# A minibinder against PTS fructose transporter subunit IIB

The site on this bacterial protein posed a problem of mixed chemistry. Exposed hydrophobic side chains lay beside a polar loop and a few charged groups, so a binder had to cover nonpolar surface without stranding groups that would otherwise hydrogen-bond to water.

Target sequence: MKIIAATGCPTGIAHTFMAKEALEEEAKKQGLTIKVETHGQEGVQNELTATDIAEADGVIIAADKDVHAERFAGKRVINVPVTRGIKDPAALIPQLLIKRHR

The starting design, a 66-residue minibinder: SRARRERMGRIARHLDRGGAADPEREARKVFEPFDEEERRIMLEEVRRLPNPGWDEAFRRVYREMQ

All structures and binding changes here came from a computational model assessing predicted interfaces, and none was measured. Each variant was built on the current lead, and its replacements were carried forward only if it improved on that lead.

## The target's Ile86 patch and Ile13 flank

The P33V/E37R variant was predicted to bind more tightly than the starting design and became the current lead. Binder Pro33, in helix 2, had rested on target Met18, Ile86 and Lys87. Valine kept the latter two and exchanged Met18 for Thr83, perhaps a better fit for a compact hydrophobic group. Binder position 37 made no lasting contact either way, though its charge reversal could have contributed.

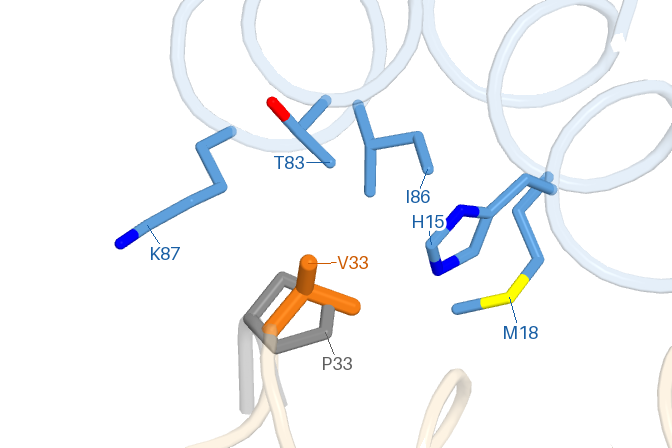
P33V near target Thr83, Ile86 and Lys87, with the old side chain gray, the new one orange and target residues blue. Dashes in these pictures mark polar contacts in a single prediction; the description keeps to bonds found in a majority of the models.

R10K/L15F was scored against the current lead, and its predicted binding was far worse. In binder helix 1, Lys10 kept the salt bridge to target Glu21 but lost arginine's packing on Phe17. Binder Phe15 still met target Ile13 and Ala14, yet hydrogen bonds from binder His14 and Lys29 to the target backbone disappeared, suggesting that the ring had shifted its neighbours.

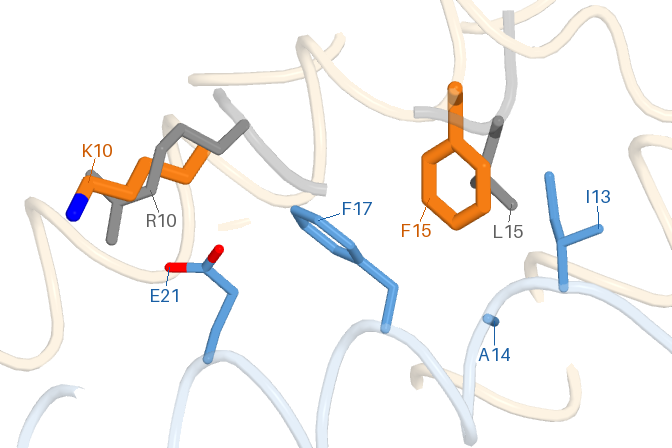
R10K/L15F beside target Ile13, Ala14, Phe17 and Glu21.

For E26Y/V33H, computed binding went sharply downward, and the model could not place the binder reliably. Binder Glu26, in helix 2, had hydrogen-bonded to the backbone of target Ile13 and Ala14, a role tyrosine was unlikely to reproduce. Histidine also brought a polar ring to the largely nonpolar seat of binder Val33.

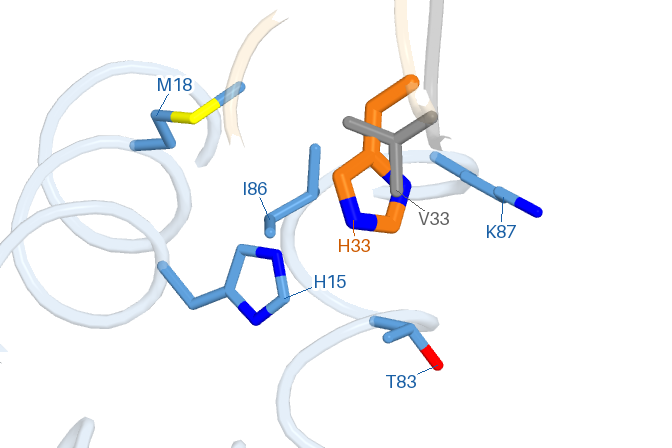
V33H near target Thr83, Ile86 and Lys87.

R7F/E26P came out far weaker than the current lead in the prediction. In helix 1, binder Arg7 had only grazed target Ile86, whereas phenylalanine lay against Glu21 and Ala22. Binder Pro26, however, lost glutamate's backbone hydrogen bonds and merely brushed target Ala14, and binder His14 lost its bond to the Ile13 backbone. The new packing apparently could not compensate.

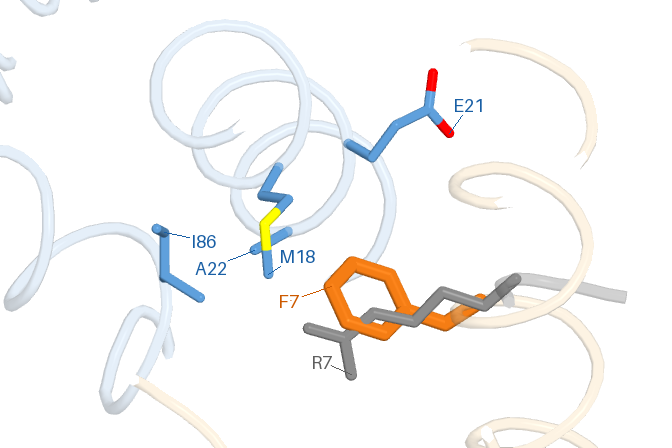
R7F with target Met18, Glu21, Ala22 and Ile86.

## Around the target's Phe17 and Met18

The H14F/I41A variant was expected to bind more tightly and became the current lead. Binder Phe14, in helix 1, gave up histidine's backbone hydrogen bond but still packed on target Ile13 and Phe17, where a nonpolar ring plausibly fitted better. Binder position 41 stayed off the interface. Elsewhere, binder Glu32 gained contact with target His15, while binder Arg10 left target Phe17 and binder Lys29 lost its bond to the Thr11 backbone.

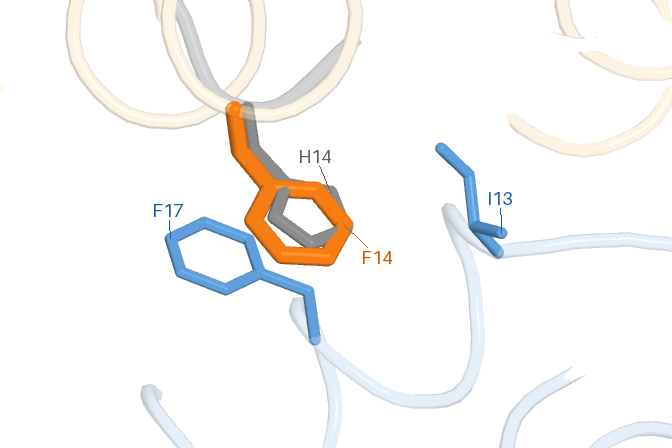
H14F beside target Ile13 and Phe17.

The model judged R10L/V33Q a far worse binder and found no dependable pose. Leucine could not replace the salt bridge from binder Arg10 to target Glu21, and glutamine put a polar amide where binder Val33 had met target Ile86. Either change could have been responsible.

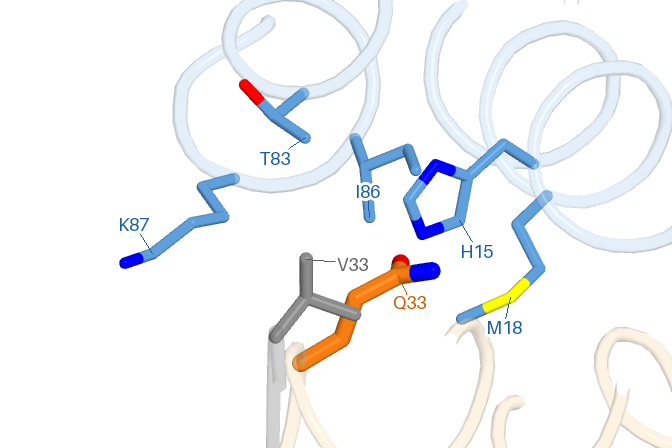
V33Q, laid onto the earlier design's pose, near target Thr83, Ile86 and Lys87.

With F14I/K29R, predicted binding fell steeply. Binder Ile14 held target Phe17 but no longer reached Ile13. In helix 2, binder Arg29 gained a hydrogen bond to target His15 but lost lysine's bond to Thr11. Binder Leu15 also came away from target Ile13 and Ala14, so that whole flank appeared to have loosened.

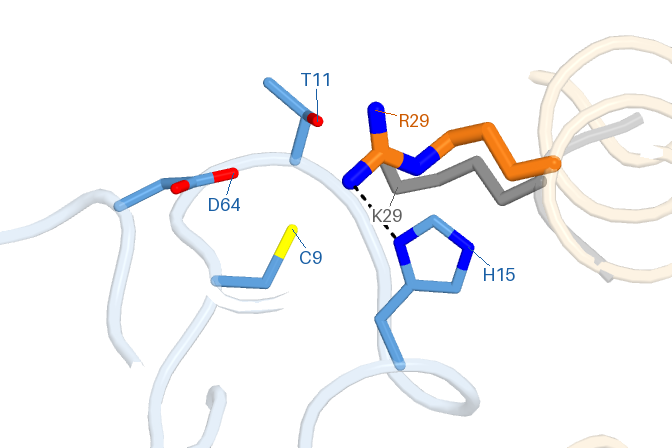
K29R with target Cys9, Thr11, His15 and Asp64.

Against the current lead, I11F/F34S was modelled as much weaker, with no trustworthy placement. Binder Ile11, in helix 1, had covered target Phe17 and Met18, and binder Phe34, in a loop, had also covered Met18. A ring may have crowded the first position, while serine removed most of the hydrophobic surface from the second.

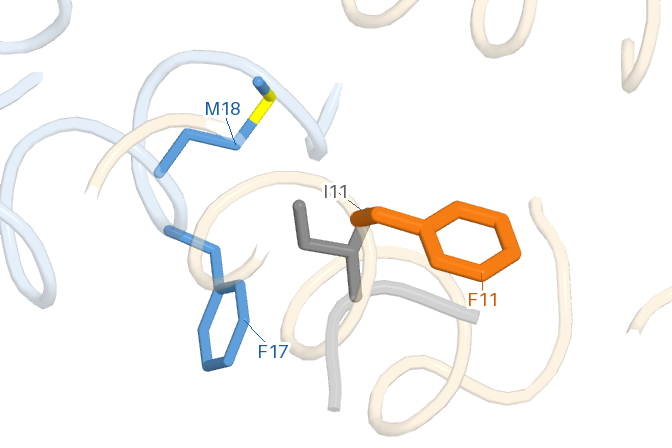
I11F, laid onto the earlier design's pose, beside target Phe17 and Met18.

The E26A/E32N variant was predicted to bind far less tightly. Binder Ala26 had no carboxylate for the backbone of target Ile13 and Ala14, and binder Asn32, in helix 2, lost glutamate's contact with target His15. Binder Leu15 lost its packing too. A salt bridge between binder Arg7 and target Glu25 formed but apparently offered too little in return.

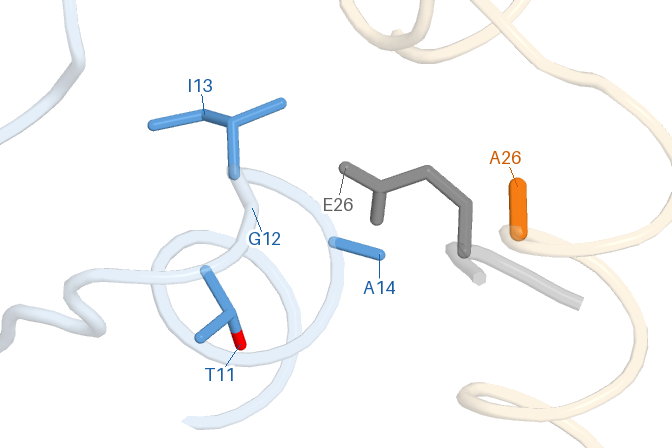
E26A facing target Thr11, Gly12, Ile13 and Ala14.

R4N/F14E was judged worse in computed binding. Binder position 4 had no stable contact before or after. Binder Glu14 still touched target Phe17, but lost Ile13 and brought a negative charge close to Glu21. Repulsion and reduced hydrophobic cover were the likely costs.

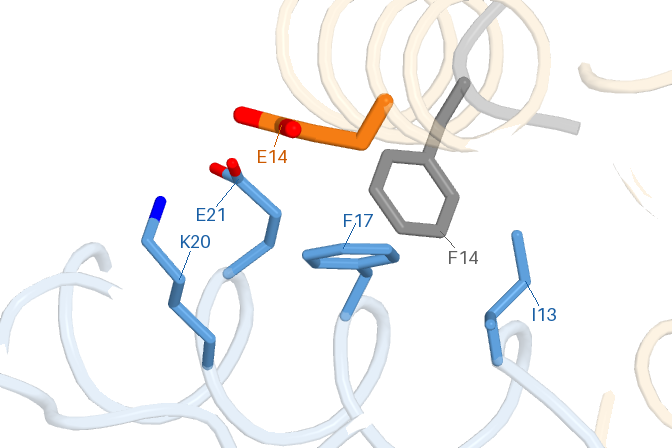
F14E among target Ile13, Phe17, Lys20 and Glu21.

## The target's His15 and its neighbours

For R7A/E32P, predicted binding dropped sharply and no reliable pose emerged. Binder Arg7 had only skimmed target Met18 and Ile86, so alanine removed little direct contact. Proline replaced binder Glu32, which had leaned on target His15, and may have distorted helix 2 because it lacks a backbone NH.

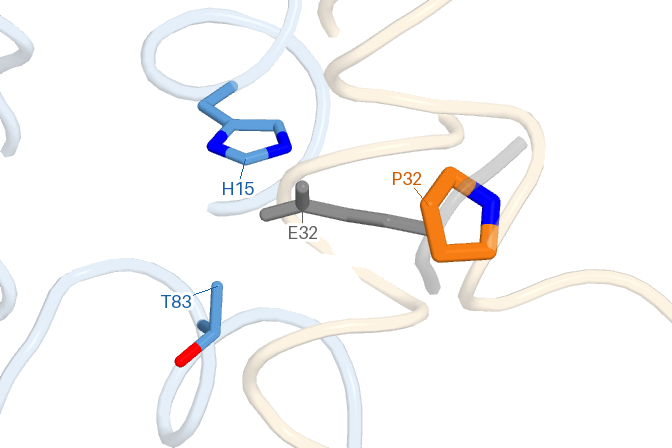
E32P, laid onto the earlier design's pose, near target His15 and Thr83.

F14E/V33F came out far weaker than the current lead in the model. Binder Glu14 again lost target Ile13. Binder Phe33 added target His15 and Met18 to valine's contacts, while binder Glu32 lost His15. F14E had cost less when paired with R4N, which suggested that the ring at 33 was too bulky despite touching more of the target.

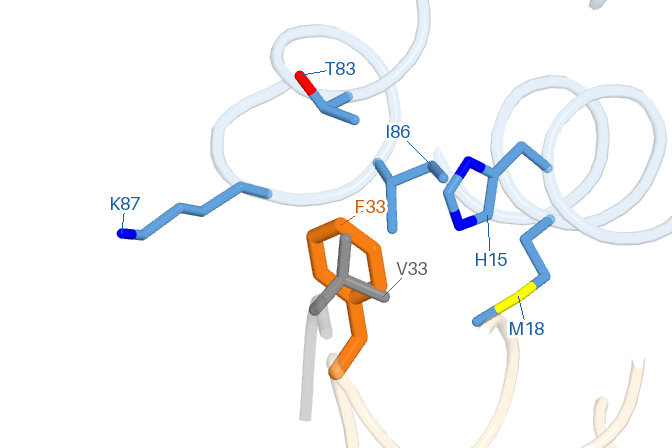
V33F among target His15, Met18, Thr83, Ile86 and Lys87.

The R7K/E32L variant was expected to bind less tightly. Binder Lys7 lost arginine's glancing contacts, Leu32 did not hold target His15, and binder Val33 slipped off target Ile86. Leucine suits a helix, so the cost here more likely lay in lost contacts than in a distorted backbone.

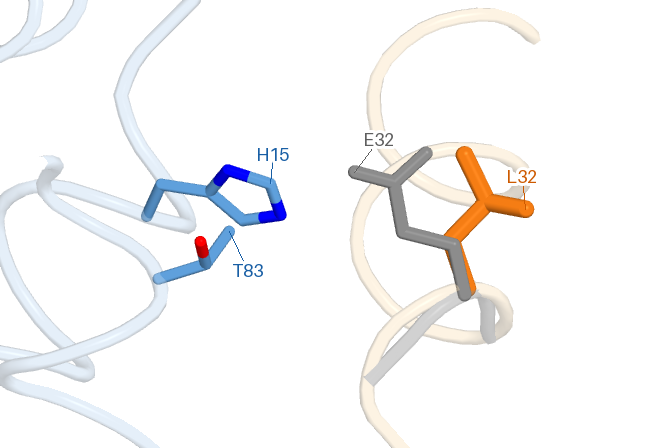
E32L near target His15 and Thr83.

## The target's Thr11 loop and adjoining helix

R10K/L15M received a far worse binding prediction than the current lead. Binder Lys10 kept the salt bridge to target Glu21 and shifted its packing to Phe17. Binder Met15 retained target Ala14 but lost Ile13, perhaps for want of leucine's branched shape, and binder Glu32 left target His15. The two replacements' effects could not be separated.

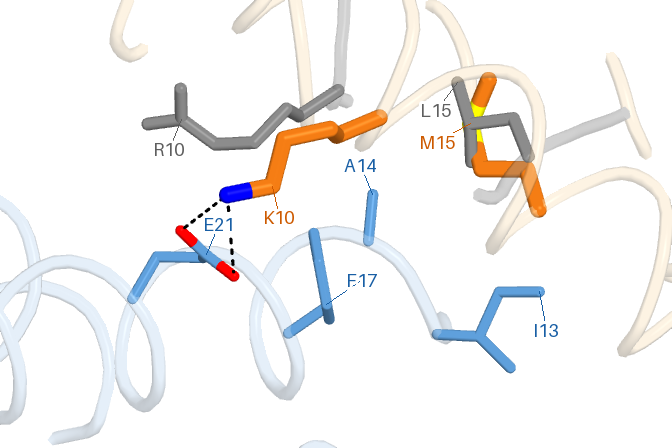
R10K/L15M beside target Ile13, Ala14, Phe17 and Glu21.

With L15F/K29F, computed binding declined steeply, and the binder's placement became uncertain. Phenylalanine could not supply the hydrogen bond from binder Lys29 to target Thr11. The other ring added bulk where binder Leu15 had fitted against target Ile13 and Ala14.

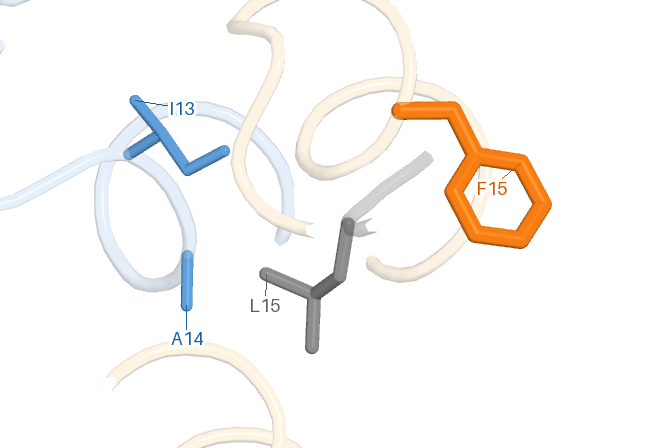
L15F, laid onto the earlier design's pose, beside target Ile13 and Ala14.

Relative to the current lead, L15V/E26F was predicted to be much weaker. Binder Val15, probably too short, lost target Ile13 and Ala14. Binder Phe26 packed on both but lacked glutamate's hydrogen bonds to their backbone, and binder Val33 left target Thr83 and Ile86. Nonpolar cover seemed a poor substitute for satisfying those backbone groups.

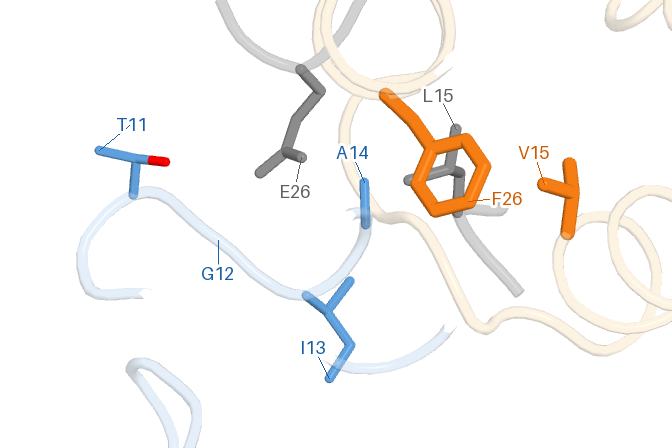
L15V/E26F facing target Thr11, Gly12, Ile13 and Ala14.

The R5A/R25N variant was expected to bind more tightly and became the current lead. In helix 2, binder Arg25 had made only marginal contact with target Thr11, whereas asparagine hydrogen-bonded to its backbone. Binder position 5 remained out of steady contact. The short amide was the likelier source of the gain, although it was never tested alone.

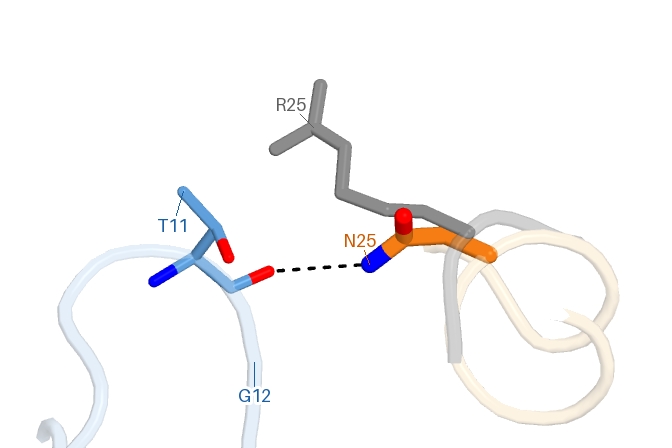
R25N beside target Thr11 and Gly12.

L15F/E32K was judged far worse in modelled binding. Binder Phe15 preserved leucine's contacts with target Ile13 and Ala14, while binder Lys32 lost glutamate's contact with target His15. These contacts alone did not explain so large a drop.

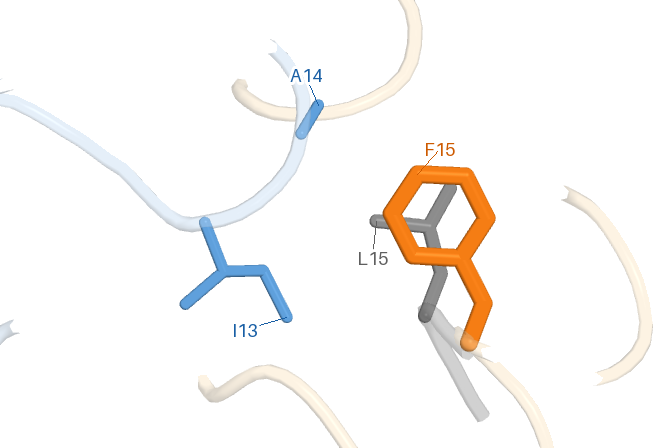
L15F beside target Ile13 and Ala14.

## The assembled interface

The best design was the R5A/R25N variant, carrying R5A/H14F/R25N/P33V/E37R/I41A relative to the start. It was predicted to bind far better than the starting design, and its interface was modelled with confidence.

Final sequence: SRARAERMGRIARFLDRGGAADPENEARKVFEVFDERERRAMLEEVRRLPNPGWDEAFRRVYREMQ

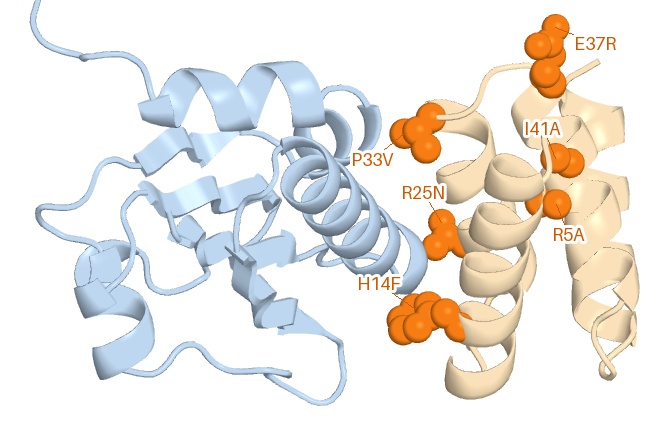
The final complex, with the target pale blue, the binder pale orange and side chains that differ from the start as orange spheres.

## What the target wanted

The predictions favored closely fitted hydrophobic side chains over the target's helices. Binder Phe14 covered target Ile13 and Phe17, binder Leu15 covered Ile13 and Ala14, and binder Val33 sat against Thr83, Ile86 and Lys87. Binder Ile11, Val30 and Phe34 surrounded target Met18.

Around that core, they favored specific polar partners. Binder Glu26 hydrogen-bonded to the backbone of target Ile13 and Ala14, probably capping the start of that helix. Binder Asn25 and Lys29 engaged target Thr11, binder Lys29 and Glu32 met target His15, and binder Arg10 paired with target Glu21.

The predictions argued against removing the carboxylate at binder position 26, putting an acid at 14, placing bulky or polar groups at 33, or replacing Leu15 or Glu32. Even lysine for Arg10 and arginine for Lys29 appeared only in variants predicted to be much weaker. Since every variant paired two replacements, these preferences remained inferences, best supported where several variants at one position agreed.